# Reshaping a minibinder for a bacterial zinc transporter protein

The starting design was a 71-residue minibinder that laid its first and third helices against the substrate-binding protein of a bacterial zinc ABC transporter. All structures and binding effects described here came from computational prediction, not laboratory measurement.

Target sequence: MYAATLSAIYDWLVALELPAVLLQPRGVDAHEVLLNVRMVQRAAQARRVIAVGGGLESYLPILERALGSRCPPIMRLTVHLQPPPHDLHIWLDLAYARQSCTWLMRWAQMDGLATRAVRPAWRRVQLLFRHLEVRRDVLRSHLQGKYYLAQHDAYRPLTRSLGMQSLGSLQPDEEQSPSLPRLKHLLEQARRVPLVGVLSAAPGGIAATVARHLGVPMIIADTLEQPVPERDYFQRYAALLTALQRLAR

Starting binder: SDDDDDASDRAALASLISQFPEHPNNPKLVALFKKNGYLDPDSDDPEEGKPNIKPEDYEKALEQLLTIIEQ

This is the structural model for those sequences.
Amino acid sequence: MYAATLSAIYDWLVALELPAVLLQPRGVDAHEVLLNVRMVQRAAQARRVIAVGGGLESYLPILERALGSRCPPIMRLTVHLQPPPHDLHIWLDLAYARQSCTWLMRWAQMDGLATRAVRPAWRRVQLLFRHLEVRRDVLRSHLQGKYYLAQHDAYRPLTRSLGMQSLGSLQPDEEQSPSLPRLKHLLEQARRVPLVGVLSAAPGGIAATVARHLGVPMIIADTLEQPVPERDYFQRYAALLTALQRLAR
Amino acid sequence: SDDDDDASDRAALASLISQFPEHPNNPKLVALFKKNGYLDPDSDDPEEGKPNIKPEDYEKALEQLLTIIEQ
Repeated sequence: MYAATLSAIYDWLVALELPAVLLQPRGVDAHEVLLNVRMVQRAAQARRVIAVGGGLESYLPILERALGSRCPPIMRLTVHLQPPPHDLHIWLDLAYARQSCTWLMRWAQMDGLATRAVRPAWRRVQLLFRHLEVRRDVLRSHLQGKYYLAQHDAYRPLTRSLGMQSLGSLQPDEEQSPSLPRLKHLLEQARRVPLVGVLSAAPGGIAATVARHLGVPMIIADTLEQPVPERDYFQRYAALLTALQRLAR
Repeated sequence: SDDDDDASDRAALASLISQFPEHPNNPKLVALFKKNGYLDPDSDDPEEGKPNIKPEDYEKALEQLLTIIEQ
């Protein structure tokens, strides 16, 4: 049994036919999760906790203290992946996601969990990633060298793989008021570059109006950070790539 | 949800407008908002009262703000 701190990690484990529980509560972004008793109980029963690390799950030091010597190994994917500093949405980069699944397989083999069902599951997961990577590469051929704005820029791991550059966030912190000088600066920069769109996880708001003002589409782009009951990581990533096709027009 | 997004958008617009009195183009924004009925047309204080902007006018008000800050 592996305890996943994030729904994307949970979905990878399930796709690999590995026993998994999710620590992330419904409706809560991974970086906003506060530790509760149920999470501690689930982690205590796990063989490993699989985490992004790098500070994304702020509760991990508290979880370690709460469990003490009973704490299972916490596998921090960022230790193995070495992403750029502050780019913690590693699940949006297909290369990091595929490498993460390779590490999950290695740990499953070490733990004696690599059963007969896991080998064909591993082949299926590899084909799913290859399909997404082909779609990503086609999209890259149109978007390389282009710029985007975001309401809150969680997208750098994906957009870097598309050869795009971020001009930044319209509202970097959801709990802070937007800045008028920052907004003016971003608009001025947007006029000087090949801007193709504005990305937001939600409809409406400042992002939609800024997009209209600048004459570019606003794309509702799923961050894949919260669990969704009926769709897994691979389905949601495919839908995200489909949504981003509007930037290539 | 959509209703929560509208409330958040309204708060963001109000915050941006409250920062505007120090901008050199603030008189243009105040004049436009008075013309549209978002501010009391008889007020001489640009910080007097909170703008009253209906949800259907929210995008128009924000677009006017974006246009003015680029001038």

On helix 1, binder residues L16, Q19 and F20 gathered around target L180. On helix 3, binder L66 sat among target L183, L187, T209, V210 and H213, while nearby glutamates reached target R191, R212 and H213. Throughout, residues numbered up to 71 belong to the binder, and higher numbers to the target.

## D9->L

D9->L was predicted to strengthen binding greatly and was carried forward. The aspartate on helix 1 had rested against target G205, whereas leucine met I206. Binder D5 also reached P203, and A12 lost contact with I206. A hydrocarbon side chain probably suited this nonpolar patch better than a charge.

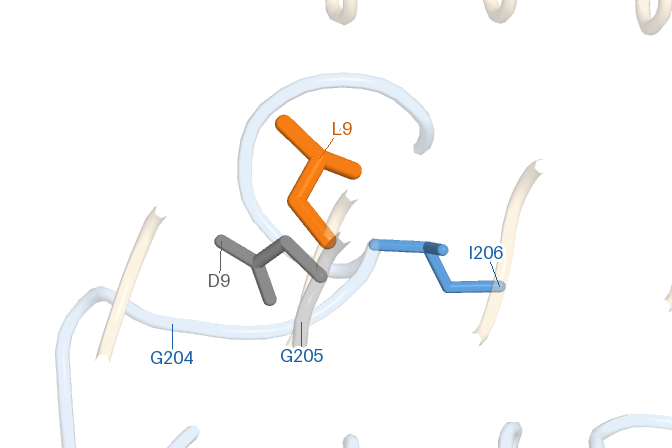
D9->L beside target G204, G205 and I206, with the old side chain gray, the new one orange and target residues blue. Here and below, any dashes link polar atoms that lie close in one sampled model; the text follows the consensus of the predictions, so the two can differ.

## L9->F/L16->M

L9->F/L16->M was expected to hurt badly compared with the best design so far, and was dropped. Phenylalanine touched G205 as well as I206, but methionine lost the leucine's contact with L183, keeping P178 and L180. Either the ring's bulk or methionine's flexibility may have spoiled the fit.

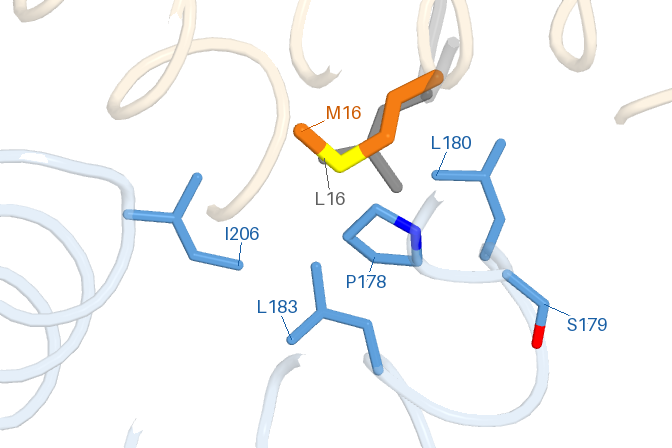
L16->M near target P178, L180 and L183.

## E63->L/L66->I

Predicted affinity decreased sharply with E63->L/L66->I. Leucine at 63 lay against T209 and H213 but could not make the glutamate's hydrogen bond to H213. Isoleucine at 66, which branches closer to the backbone, no longer reached L183. Either loss on helix 3 could have mattered.

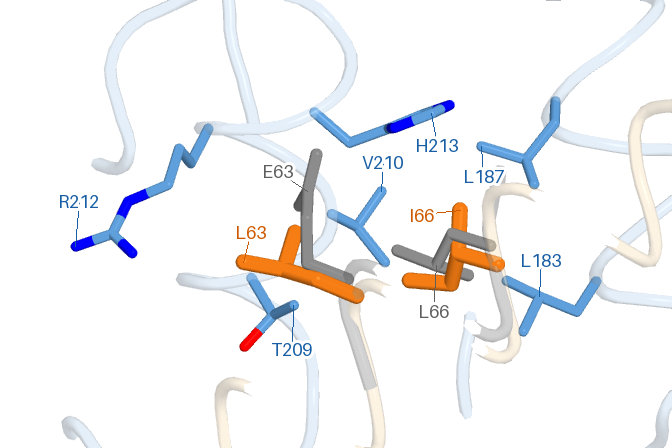
E63->L and L66->I facing target L183, L187, T209 and H213.

## E59->R/L66->V

E59->R/L66->V was predicted to weaken binding. Arginine replaced a salt bridge to R212 with a positive charge beside it, a likely source of repulsion. The smaller valine kept L187 and H213 but gave up L183, T209 and V210. Binder E63 formed its own salt bridge with R212, perhaps softening the damage.

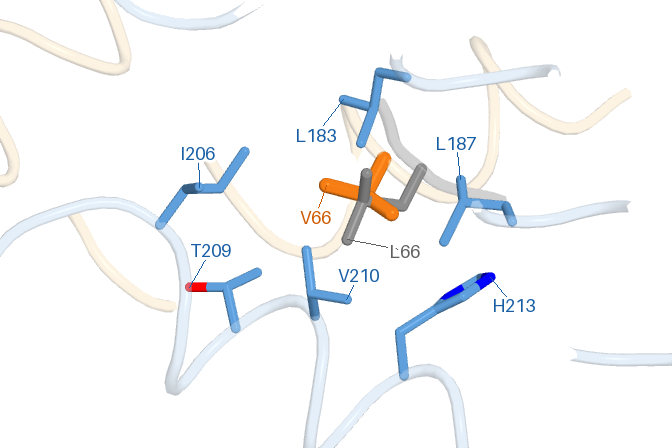
L66->V among target L183, L187, T209, V210 and H213.

## D5->S/Q19->V/L62->S

The mutant D5->S/Q19->V/L62->S was predicted to be highly deleterious. Previously, D5 had touched P203 and G204, Q19 had hydrogen-bonded to the backbone of P178 and L180, and L62 had covered I206 and T209. The mutant could not be placed reliably, so its contacts were unknown. Valine's side chain cannot form hydrogen bonds and serine offers little nonpolar surface, but no single change could be blamed.

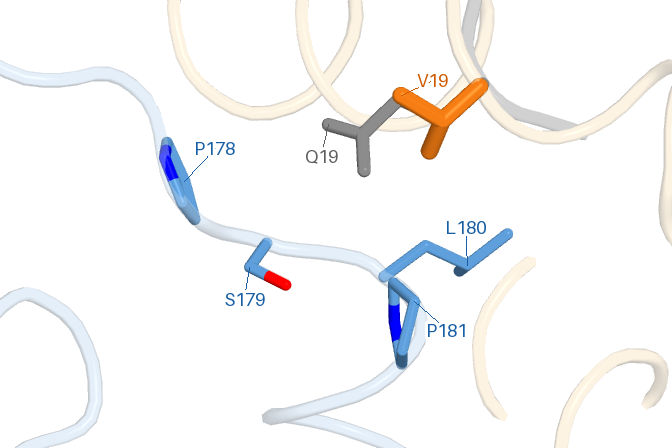
Q19->V laid onto the earlier design's pose, near target P178, S179 and L180.

## A12->I

A12->I was predicted to be neutral and was not kept. Alanine had touched only P178, while isoleucine also reached G205 and I206. Elsewhere, the hydrogen bond from binder E63 to H213 disappeared, possibly offsetting the extra packing.

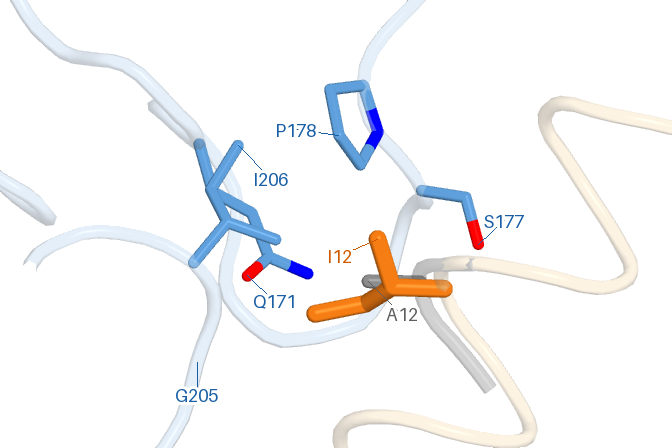
A12->I beside target P178, G205 and I206.

## S8->L/E59->Y/E63->S

S8->L/E59->Y/E63->S was predicted to be very damaging. S8 had hydrogen-bonded to the G205 backbone, E59 had paired with R212, and E63 had hydrogen-bonded to H213. Their replacements only grazed the target, so polar interactions were apparently surrendered for little in return.

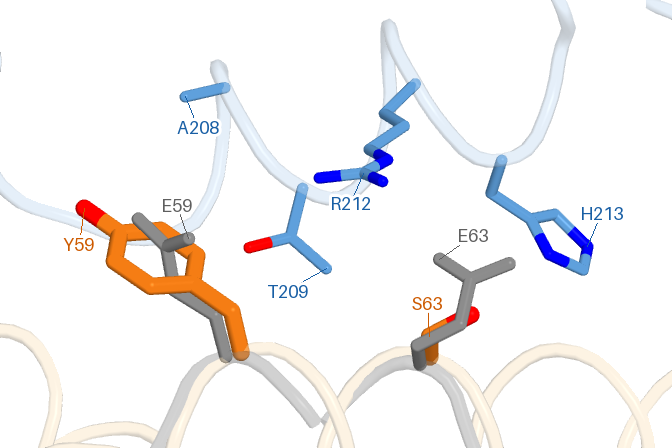
E59->Y and E63->S near target A208, T209, R212 and H213.

## L66->S

On its own, L66->S was predicted to weaken binding severely. Leucine had bridged the target helix carrying L183 and L187 and the one carrying V210 and H213. With serine, no dependable bound arrangement emerged. A small polar side chain presumably left this largely hydrophobic pocket unfilled.

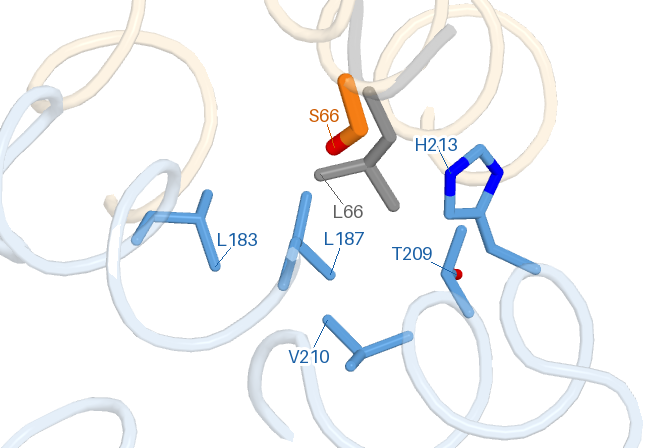
L66->S laid onto the earlier design's pose, among target L183, L187, V210 and H213.

## D5->I/A12->Y/L65->I

Predicted affinity increased greatly with D5->I/A12->Y/L65->I, which became the best design so far. Where alanine had met only P178, tyrosine also lay against L170, Q171, S177 and I206, and hydrogen-bonded to the L170 backbone. Position 5 still touched P203 and G204, and position 65 still just brushed L180. The tyrosine's reach was the likeliest explanation, although the changes were not tested separately.

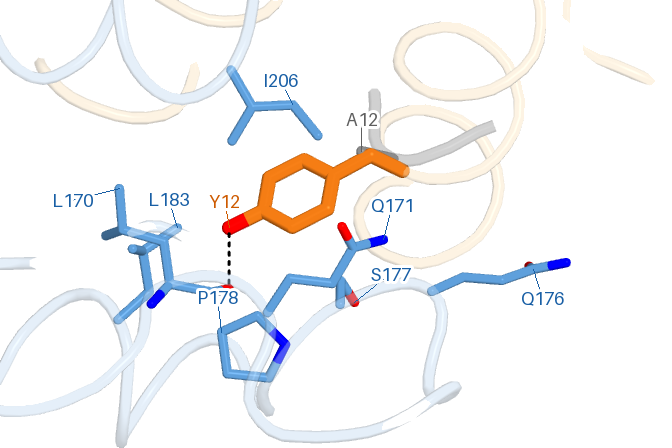
A12->Y with target L170, Q171, S177, P178 and I206.

## Y12->W/Q19->H

Y12->W/Q19->H was expected to hurt substantially. Position 12 now formed hydrogen bonds with S177 and P178 but lost L170 and Q171. Histidine made no lasting contact, whereas glutamine had bonded to S177 and the backbone of P178 and L180. Both new side chains can form hydrogen bonds, so the problem may have been geometry.

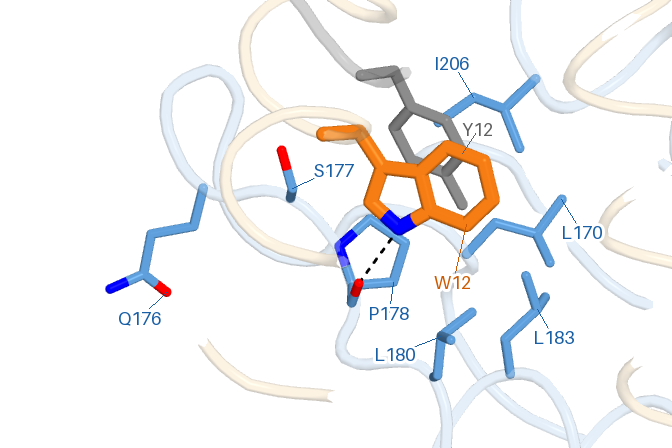
Y12->W near target L170, S177, P178, L183 and I206.

## H23->F/N26->G

H23->F/N26->G was predicted to be beneficial, and both changes were kept. In the loop after helix 1, histidine had touched only L180. Phenylalanine added P181 and K184, plausibly extending the nonpolar interface. Position 26, on helix 2, had no persistent target contact before or after, though glycine could have acted through the binder's shape.

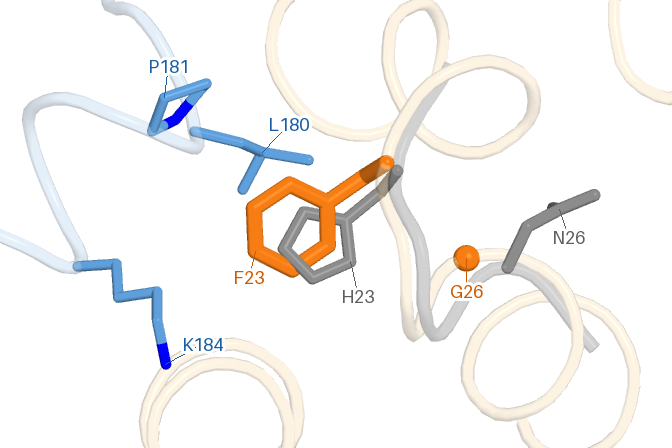
H23->F and N26->G shown with target L180, P181 and K184.

## L16->V/L62->V/E70->A

L16->V/L62->V/E70->A caused a large decrease in predicted affinity. Alanine lost the glutamate's salt bridge to R191, hydrogen bond to H213 and packing against L187. Valine at 16 kept L180 but lost P178, while valine at 62 kept T209 and added I206. Binder Y12 also lost its bond to L170, suggesting that the shorter side chains disturbed the wider interface.

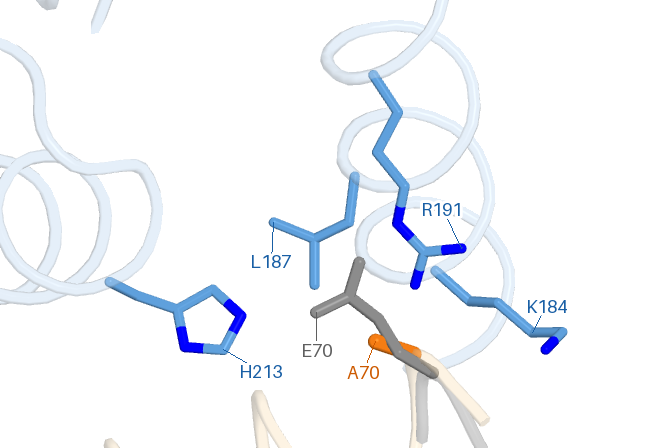
E70->A beside target K184, L187, R191 and H213.

## F23->I/E63->L/E70->L

F23->I/E63->L/E70->L was predicted to be strongly deleterious. Isoleucine kept L180 but fell short of P181 and K184. Both leucines still touched the target, yet the hydrogen bonds to H213 and the salt bridge to R191 were gone. Nonpolar contact seemed a poor substitute along this polar edge, though the lost ring may also have contributed.

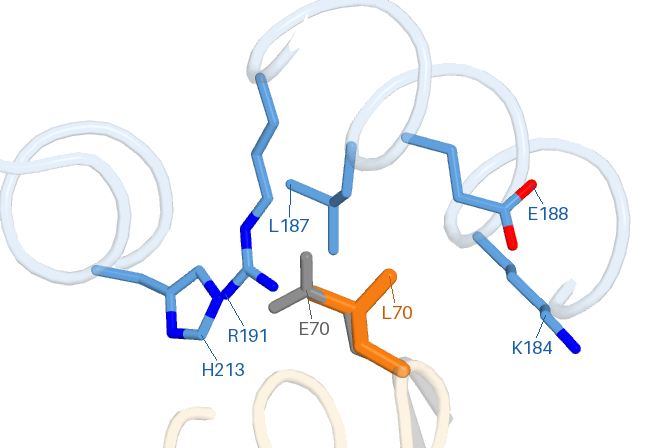
E70->L near target L187, R191 and H213.

## L9->Y/E63->D

L9->Y/E63->D was predicted to be tolerated, without a clear gain, and was not carried forward. Tyrosine retained G205 and I206 and added a hydrogen bond to T209. The shorter aspartate still bonded to H213 but no longer packed against it. Each position arguably kept its main job.

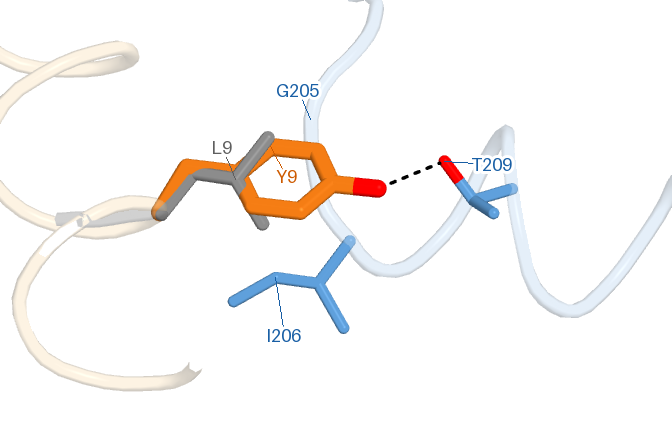
L9->Y beside target G205, I206 and T209.

## I65->N

I65->N was predicted to weaken binding drastically. Isoleucine had only skimmed L180, yet the mutant had no trustworthy placement on the target. Target contacts did not explain this result. One possibility is that a hydrophobic residue here supported the binder's own fold.

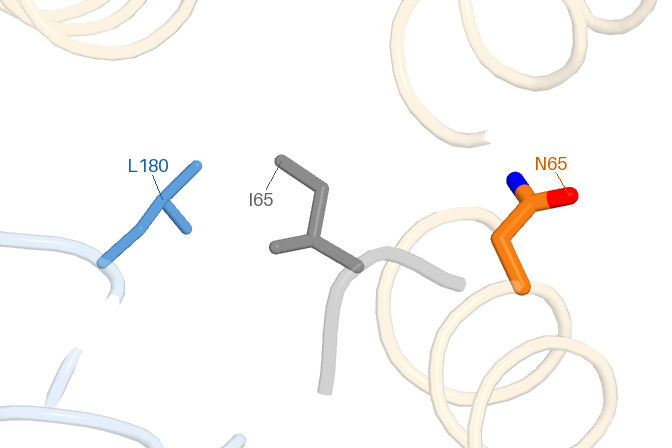
I65->N laid onto the earlier design's pose, near target L180.

## L62->K/L66->P

L62->K/L66->P was expected to hurt severely. L62 had rested on T209 and L66 had filled the pocket between target helices, but the mutant's position was too uncertain to assign contacts. Proline may have distorted helix 3, and lysine may have brought an unwelcome charge to the interface.

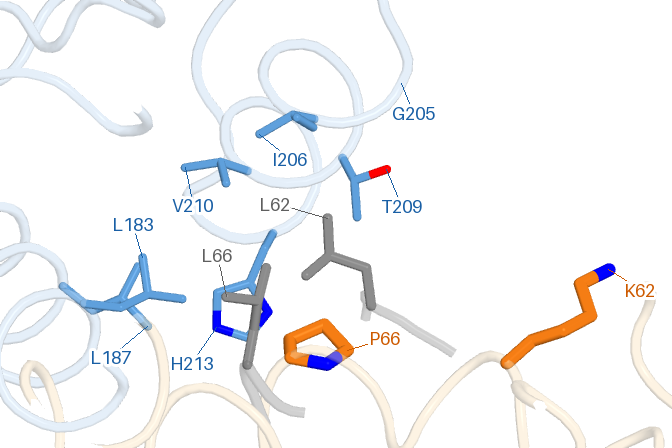
L62->K and L66->P laid onto the earlier design's pose, facing target L183, L187, T209 and H213.

## The best design overall

The best design combined D5->I/D9->L/A12->Y/H23->F/N26->G/L65->I. Its predicted binding was far stronger than that of the start, and its interface was modelled with confidence.

Final binder: SDDDIDASLRAYLASLISQFPEFPNGPKLVALFKKNGYLDPDSDDPEEGKPNIKPEDYEKALEQILTIIEQ

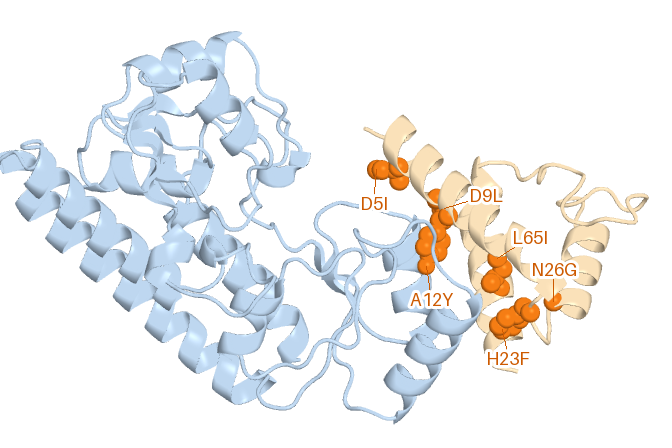
The whole final complex, with the target pale blue, the binder pale orange and side chains that differ from the start as orange spheres.

## What this target wants

On helix 1, the predictions favored leucine over aspartate at position 9, against target G205 and I206, and tolerated tyrosine there. The preferred design also had Y12 reaching the L170 backbone, Q19 bonding to the backbone of P178 and L180, and hydrophobic L16, F20 and F23 around L180. Support for these came from contacts or combined changes, so their individual worth was less certain.

On helix 3, the predictions favored leucine at 66 in the pocket between target helices, hydrophobic residues at 62 and 65, and acidic side chains at 59, 63 and 70 facing R212, H213 and R191. They argued against shrinking or reshaping L66, making position 65 polar, and combinations that removed Q19's hydrogen bonds or stripped away the acidic edge.